Designing an antibody Fv against a DUF4488 protein

A lysine stands on a strand among valine, phenylalanine and leucine side chains, offering a binder both a charged tip and a greasy stem. It belongs to the target, a DUF4488 domain-containing protein from Chitinophagaceae.

Target sequence: MKRLVIHGFLLLASVTYGYNAGAQKIKISAKNFEGMWQVSMQKNMLKGINGTNDKFTPPRNRDFKVFDANGNFMHFFYMNDRYVQLSRGKIKITSDSTYTEELDKHIGVPPSVKEGHVVFKFLDDDTFLMNWTLNGANGEEIYERVK

Starting design: VH: QVQLQESGAELVRPGASVKLSCKASGYTFTSYLINWVKQRPGQGLEWIGNINPAFGNTNYNQKFKDKATLTVDKSSNTAYIQLSSPTSEDSAVYYCTRWGLYFDYWGQGTTLTVSA VL: DIQLTQSPALMSASPGEKVTMTCSASSSVVALYWYQQKPRSSPKPWIYLASKLVSGVPARFSGSGSGTSYSLTISSMEAEDAATYYCQQDLISSSTFGGGTKLELK

The predicted pose of the binder on its target:
Amino acid sequence: MKRLVIHGFLLLASVTYGYNAGAQKIKISAKNFEGMWQVSMQKNMLKGINGTNDKFTPPRNRDFKVFDANGNFMHFFYMNDRYVQLSRGKIKITSDSTYTEELDKHIGVPPSVKEGHVVFKFLDDDTFLMNWTLNGANGEEIYERVK
Amino acid sequence: QVQLQESGAELVRPGASVKLSCKASGYTFTSYLINWVKQRPGQGLEWIGNINPAFGNTNYNQKFKDKATLTVDKSSNTAYIQLSSPTSEDSAVYYCTRWGLYFDYWGQGTTLTVSA
Amino acid sequence: DIQLTQSPALMSASPGEKVTMTCSASSSVVALYWYQQKPRSSPKPWIYLASKLVSGVPARFSGSGSGTSYSLTISSMEAEDAATYYCQQDLISSSTFGGGTKLELK
């Protein structure tokens, strides 16, 4: 009876130890995204296959994304003297170059679409490149931190 | 440790479809893009395309759009490139590489020879 | 698609010489990288975001440039620097390599 309790304690410690051994640490966190960002350049938001389109161009509308330190976000743009919320939710950082968006609210997509997929690359602390996929649409954008 | 282990050298006849593999270990496979790069003997590097293992979506260099098909098997942490209707122009070393801030880990390369 | 032209295609340098090679783009580059490749080996990441050295790269290497014009410089050639160097633009949806500059030890 006493030996079983001791073995259970040792097994728990061994599992924790083995689980963390050799794992590569993700350096990017939600804090890297914290703040307000605007799209400075974009290309082909509606094309399913990229790589054939020419250039980044300035966005037609002022397009913003805001994150808190925990990865909660709101995505909106400014048009006709008002803000239009496009989506909100929470990100889950899955690597140093990917995160998923668990969508809480969104417009322009079916309610069954619950998740967006983002590949990103920081160019510096205040600039990142993003490629997003949502409901079959794909786009690539450059975000700059609003100062 | 992060490792990308590619399949062994292949010798095929023209027209016989071929599928090369890249097995990933030491990291969460679904969290990083896999890119494929071609290098013919004595020539430079050519980007073929990439795949997001989490969702299967792909991007292709237009040059390879009708030649290469990228797939993944999440259960075995393996990425694949399938080459359709190979010709002697497809004889090359094919690298898989992990995408992040840069292409940080590369497989050892698979030599494909397409013989007459 | 962007085109990257590296010059020269082939060059030689003696130990101690300053080496400079160039990468010219057909349009402005968003993100520029350099890779080193030795014979029978996979490419190695070398310089990222035009000017930042990958961990372990000797300090004699530097990268510079913006827009359509980029360079890799070795301040003092060492025998181990003999290799082929490739520049790259890497967007998430596409990537392009330059043709390479082969650097030989004289």
């Amino acid at each position: 009876m006493k030996r079983l309790v001791i073995h259970g304690f040792l097994l728990l410690a061994s599992v924790t130890y083995g689980y963390n051994a050799g794992a590569q640490k993700i350096k990017i966190s939600a804090k890297n995204f914290e703040g307000m960002w605007q799209v400075s350049m974009q290309k082909n938001m509606l094309k399913g296959i990229n790589g054939t389109n020419d250039k980044f161009t300035p966005p037609r509308n002022r397009d913003f994304k805001v994150f808190d330190a925990n990865g909660n976000f709101m995505h909106f743009f400014y048009m006709n003297d008002r803000y239009v919320q496009l989506s909100r939710g929470k990100i889950k950082i899955t690597s140093d170059s990917t995160y998923t968006e668990e969508l809480d609210k969104h417009i322009g997509v079916p309610p069954s679409v619950k998740e967006g997929h983002v590949v990103f690359k920081f160019l510096d602390d205040d600039t990142f490149l993003m490629n997003w996929t949502l409901n079959g649409a794909n786009g690539e954008e450059i975000y700059e931190r609003v100062k | 440790q992060v490792q990308l282990q590619e399949s062994g050298a292949e010798l095929v006849r023209p027209g016989a479809s071929v599928k090369l593999s890249c097995k990933a270990s030491g990291y969460t496979f679904t969290s990083y893009l896999i890119n494929w790069v071609k290098q013919r003997p004595g020539q430079g590097l050519e980007w073929i395309g990439n795949i997001n293992p989490a969702f299967g979506n792909t991007n292709y260099n237009q040059k390879f759009k009708d030649k290469a098909t990228l797939t993944v098997d999440k259960s075995s942490n393996t990425a694949y490139i399938q080459l359709s209707s190979p010709t002697s122009e497809d004889s090359a070393v094919y690298y898989c590489t992990r995408w992040g801030l840069y292409f940080d880990y590369w497989g050892q390369g698979t030599t494909l020879t397409v013989s007459a | 698609d962007i085109q990257l032209t590296q010059s020269p295609a082939l060059m030689s340098a003696s130990p101690g010489e300053k080496v400079t090679m160039t990468c010219s783009a057909s349009s402005s580059v968003v993100a520029l990288y350099w890779y080193q490749q030795k014979p029978r080996s996979s490419p190695k990441p070398w310089i990222y975001l035009a000017s930042k050295l990958v961990s372990g790269v000797p300090a004699r290497f530097s990268g510079s440039g913006s827009g359509t014009s980029y360079s890799l410089t070795i301040s003092s050639m060492e025998a181990e620097d003999a290799a082929t160097y490739y520049c790259q633009q890497d967007l998430i949806s596409s990537s392009t390599f330059g043709g390479g500059t082969k650097l030989e030890l004289k």

Numbering runs sequentially along each chain. Binder residues are marked VH or VL, and all others, including that lysine, K121, are the target's. However plausible, the structures and binding effects described here are predictions, not measurements.

Trial 1. VH R98F/VL I92L was predicted to be deleterious relative to the starting design. VL I92 had rested against V119, F120, L129, M130 and N131, whereas VH R98 had no lasting contact. The variant could not be placed reliably, and neither mutation can be blamed alone.

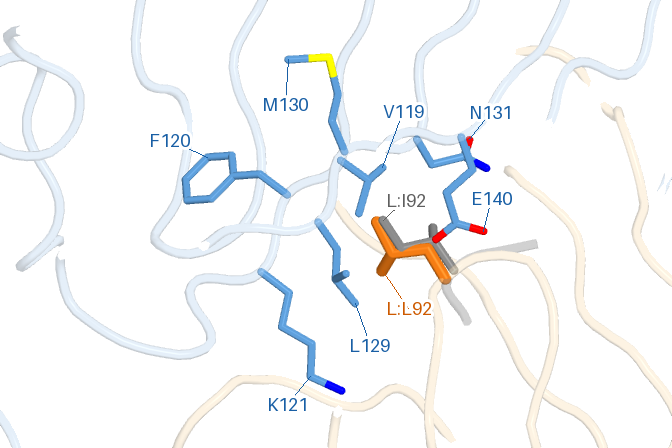
VL I92L near target V119, L129 and N131, with the old side chain gray, the new one orange and the target blue. In every panel, a dashed line is a polar contact in that particular model; the text follows the consensus of the predictions, so the two can differ.

Trial 2. With VH F55W/VL S93N, predicted affinity was lower than at the start. VH F55 had lain against T100 and H117, and VL S93 had hydrogen-bonded to E140. Either larger replacement may have fitted poorly, but no dependable structure emerged.

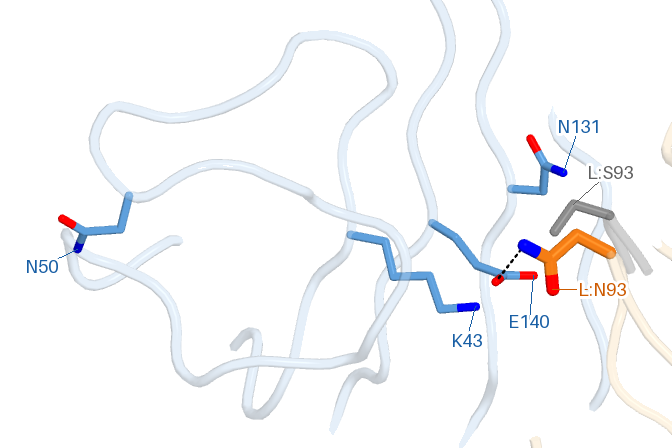
VL S93N beside target K43, N131 and E140.

Trial 3. VH F55N/VL Y33L was expected to help and became the best design so far. VH N55 only grazed H117 and T133, while VL L33 gave up the tyrosine's packing and hydrogen bond with K121. VH L101 gained a backbone hydrogen bond to K121, which may have compensated, though the contacts do not fully explain the gain.

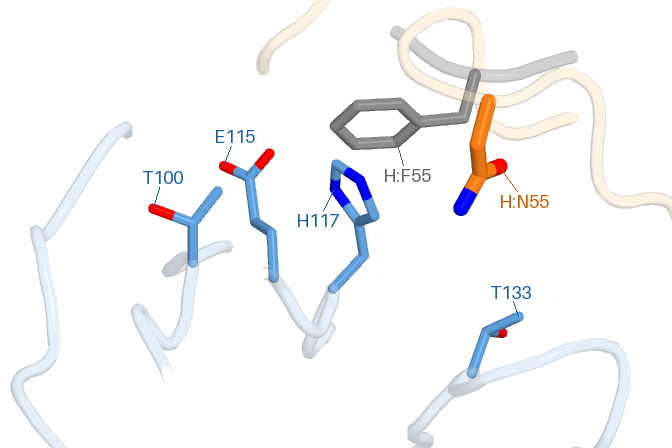
VH F55N with target T100, H117 and T133.

Trial 4. Adding VL V30P to that design was expected to give a much weaker binder. The valine had touched hydrophobic F56 and I142. Proline restricts the backbone and may have distorted CDR-L1, although the variant's placement was uncertain.

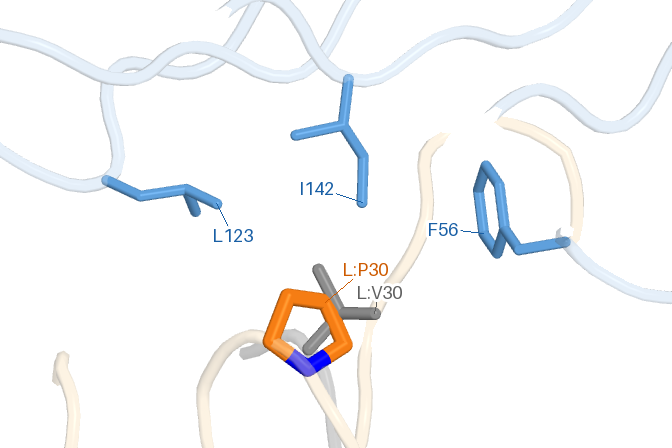
VL V30P laid onto the earlier design's pose, near target F56, L123 and I142.

Trial 5. VL I92F was predicted to be severely damaging. Isoleucine had nestled against V119, L129, M130 and N131, with a backbone hydrogen bond to E140. Phenylalanine yielded no convincing complex, suggesting that this patch needs a particular shape as well as hydrophobicity.

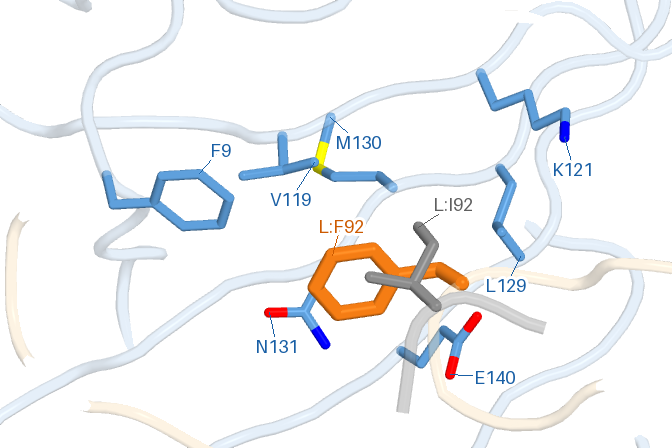
VL I92F among target V119, L129, M130 and N131.

Trial 6. VH S31L/VH R98N/VL S93N was expected to hurt badly. VH S31 had hydrogen-bonded to the backbone of T94, and VL S93 to K43 and E140, while VH R98 had no regular partner. Losing the serine hydroxyls is a plausible cause, but the mutations came together and the binding geometry was unresolved.

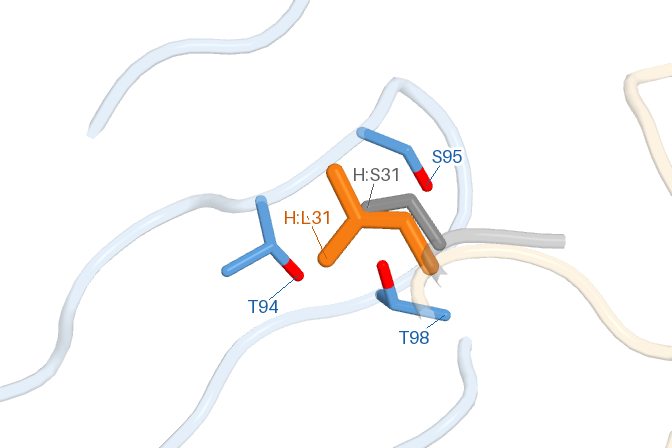
VH S31L overlaid on the earlier design's pose, beside target T94, S95 and T98.

Trial 7. Predicted affinity was far lower for VH Y102R/VL D90E/VL I92F. VH Y102 had made no persistent contact, but VL D90 had formed a salt bridge with K121 that a longer glutamate might disturb. No reliable structure was available to check this, and VL I92F alone could account for the loss.

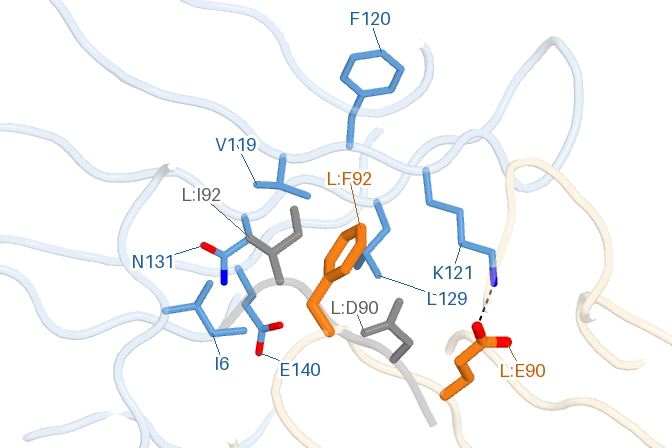
VL I92F/VL D90E with target V119, K121, L129 and E140.

Trial 8. VH L33V was predicted to be highly beneficial and was carried forward. Valine kept the contact with V119. Meanwhile VH W99 gained packing against F120, and VH G100 gained a backbone hydrogen bond to K121 as VL D90 lost its own. The shorter side chain may have let CDR-H3 settle against the strand.

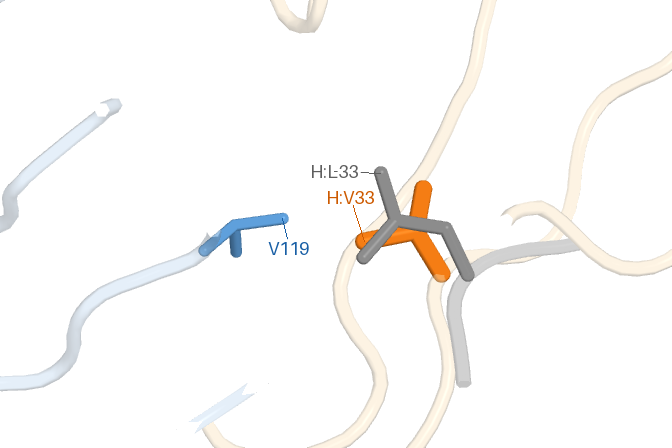
VH L33V next to target V119.

Trial 9. VH Y32M was expected to be a much weaker binder than the new best design so far. Tyrosine had leaned on S95, whereas methionine merely brushed S95 and S97. VH S31 also lost its hold on T94, and VL L91 its packing against L129. The ring may therefore have braced CDR-H1.

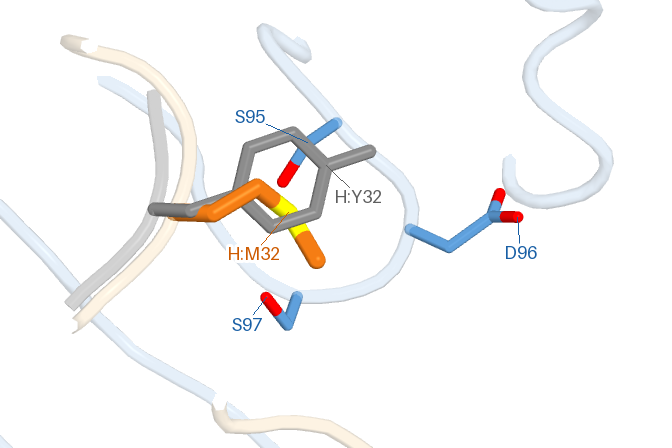
VH Y32M alongside target S95, D96 and S97.

Trial 10. VL L49F was predicted to be strongly deleterious. Leucine had met L123 in a simple aliphatic contact. A rigid ring may be too bulky there, though the modelled complex was too uncertain to tell.

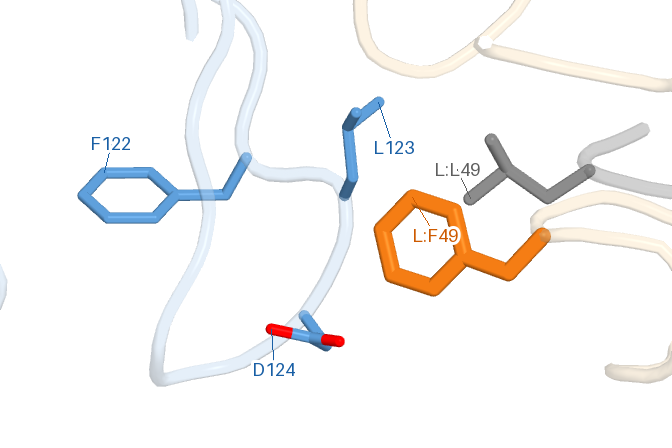
VL L49F near target F122, L123 and D124.

Trial 11. VH G100R/VL A31P was expected to hurt. Arginine traded glycine's backbone hydrogen bond with K121 for a salt bridge to D96 and a hydrogen bond to the Q24 backbone. Proline packed against L123, which alanine had only skimmed. Despite further gains elsewhere, VH S31 lost packing with T94 and VL V30 with I142. New contacts need not repay those they displace.

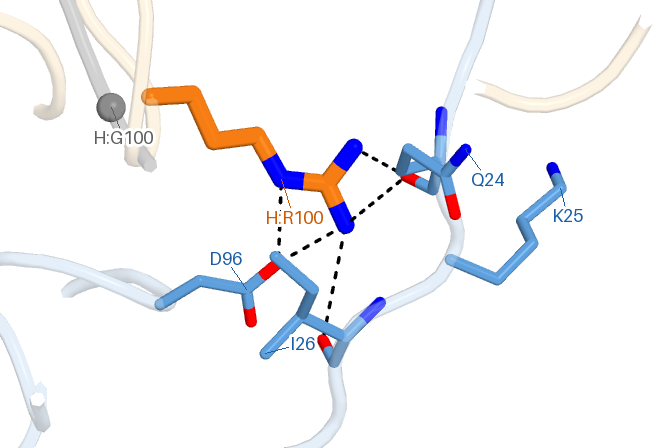
VH G100R near target Q24 and D96, with the old binder laid onto the new pose.

Trial 12. With VL Q89R, predicted affinity was much lower. Neither side chain consistently reached the target, yet the binder shifted, perhaps to accommodate the long, charged arginine. CDR-H3 gained contacts with D96 and S97, but VH W99 let go of F120, VH G100 of K121, and VL V30 of I142.

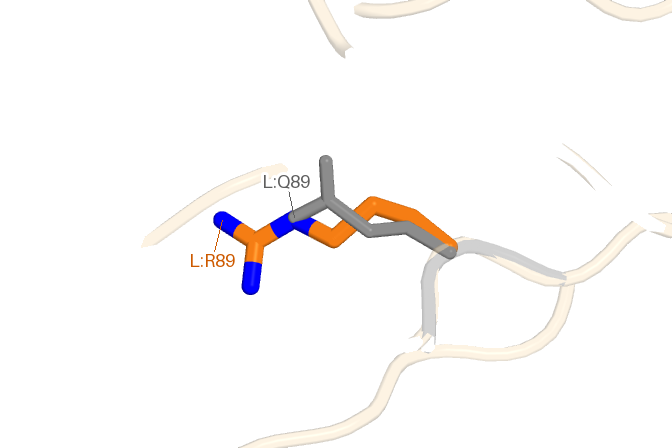
VL Q89R, with the old binder laid onto the new pose and no target residue close enough to draw.

Trial 13. VL L91G/VL S94R was predicted to be damaging. Glycine surrendered leucine's packing against F56 and L129, and arginine lost serine's faint contact with K43. VL V30 also left I142. New contacts from VH N57 to T133 and VH L101 to K121 apparently could not offset these losses.

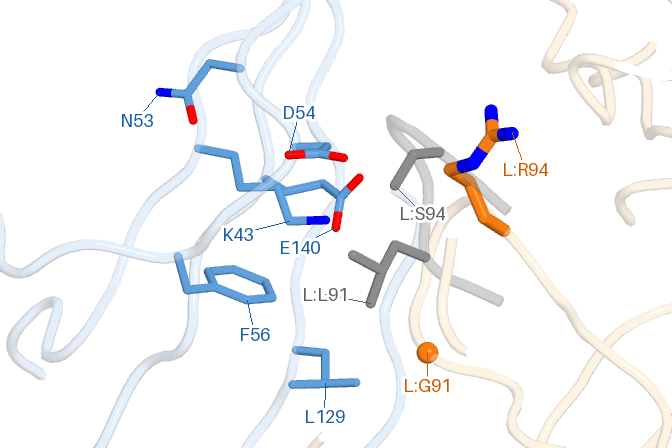
VL L91G/VL S94R with target K43, F56 and L129.

Trial 14. VL L49D/VL S94A was expected to be a far weaker binder. VL L49 had covered L123, while VL S94 had scarcely reached K43. A charge facing L123 seems the likelier culprit, but neither mutation was isolated and no trustworthy pose was found.

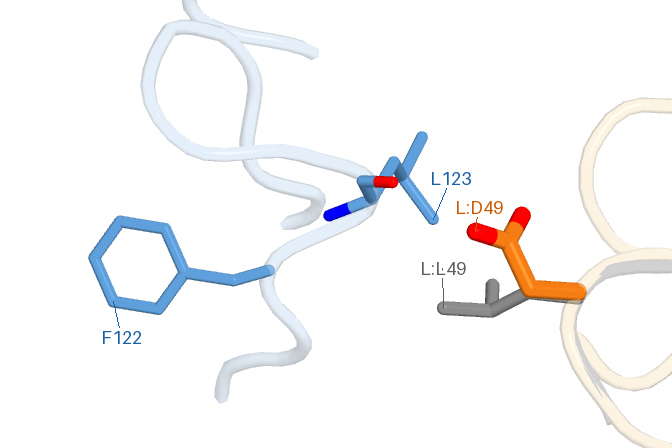
VL L49D superimposed on the earlier design's pose, by target F122 and L123.

Trial 15. VH N57Y/VH W99L/VH L101N was predicted to be advantageous and was kept. VH Y57 packed against T133 and N138, which asparagine had only grazed. VH L99 exchanged tryptophan's broad packing for a backbone hydrogen bond to S97, and VH N101 preserved the backbone bond to K121. The binder shifted, losing the VH G100 bond to K121 and the VL I92 contact with M130. The tyrosine's larger surface may have contributed, but the credit cannot be divided.

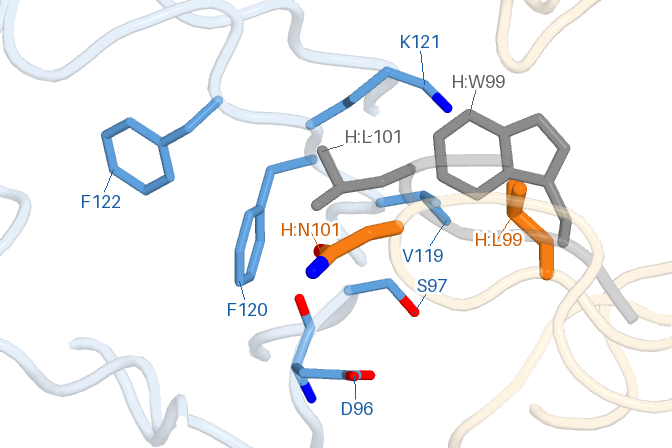
VH W99L/VH L101N beside target S97, V119, F120 and K121.

The best design overall combined VH L33V/F55N/N57Y/W99L/L101N with VL Y33L. Its complex was modelled with confidence, and its predicted affinity was far higher than the starting design's.

Final design: VH: QVQLQESGAELVRPGASVKLSCKASGYTFTSYVINWVKQRPGQGLEWIGNINPANGYTNYNQKFKDKATLTVDKSSNTAYIQLSSPTSEDSAVYYCTRLGNYFDYWGQGTTLTVSA VL: DIQLTQSPALMSASPGEKVTMTCSASSSVVALLWYQQKPRSSPKPWIYLASKLVSGVPARFSGSGSGTSYSLTISSMEAEDAATYYCQQDLISSSTFGGGTKLELK

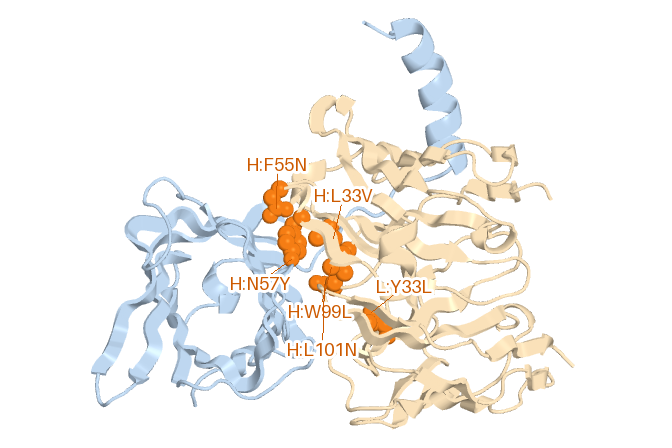
The whole final complex, with the target pale blue, the binder pale orange and side chains that differ from the start as orange spheres.

On this target's hydrophobic surface, the predictions favor well-sized aliphatic side chains: valine at VH 33 against V119, isoleucine at VL 92 against V119 and L129, leucine at VL 49 against L123, and VL V30 and VL L91 against F56. The favored design meets K121 with a salt bridge from VL D90 and a backbone hydrogen bond from CDR-H3. Around these, VH S31 and aromatic VH Y32 hold the stretch from T94 to T98, VL S93 bonds to K43 and E140, and VH Y57 covers T133 and N138. Single mutations support the choices at VH 32 and 33 and at VL 30, 49 and 92; the rest are inferred from contacts and combined changes.

The predictions argue against phenylalanine at VL 49 or 92, proline at VL 30, methionine at VH 32, arginine at VL 89 and, less certainly, a negative charge facing L123.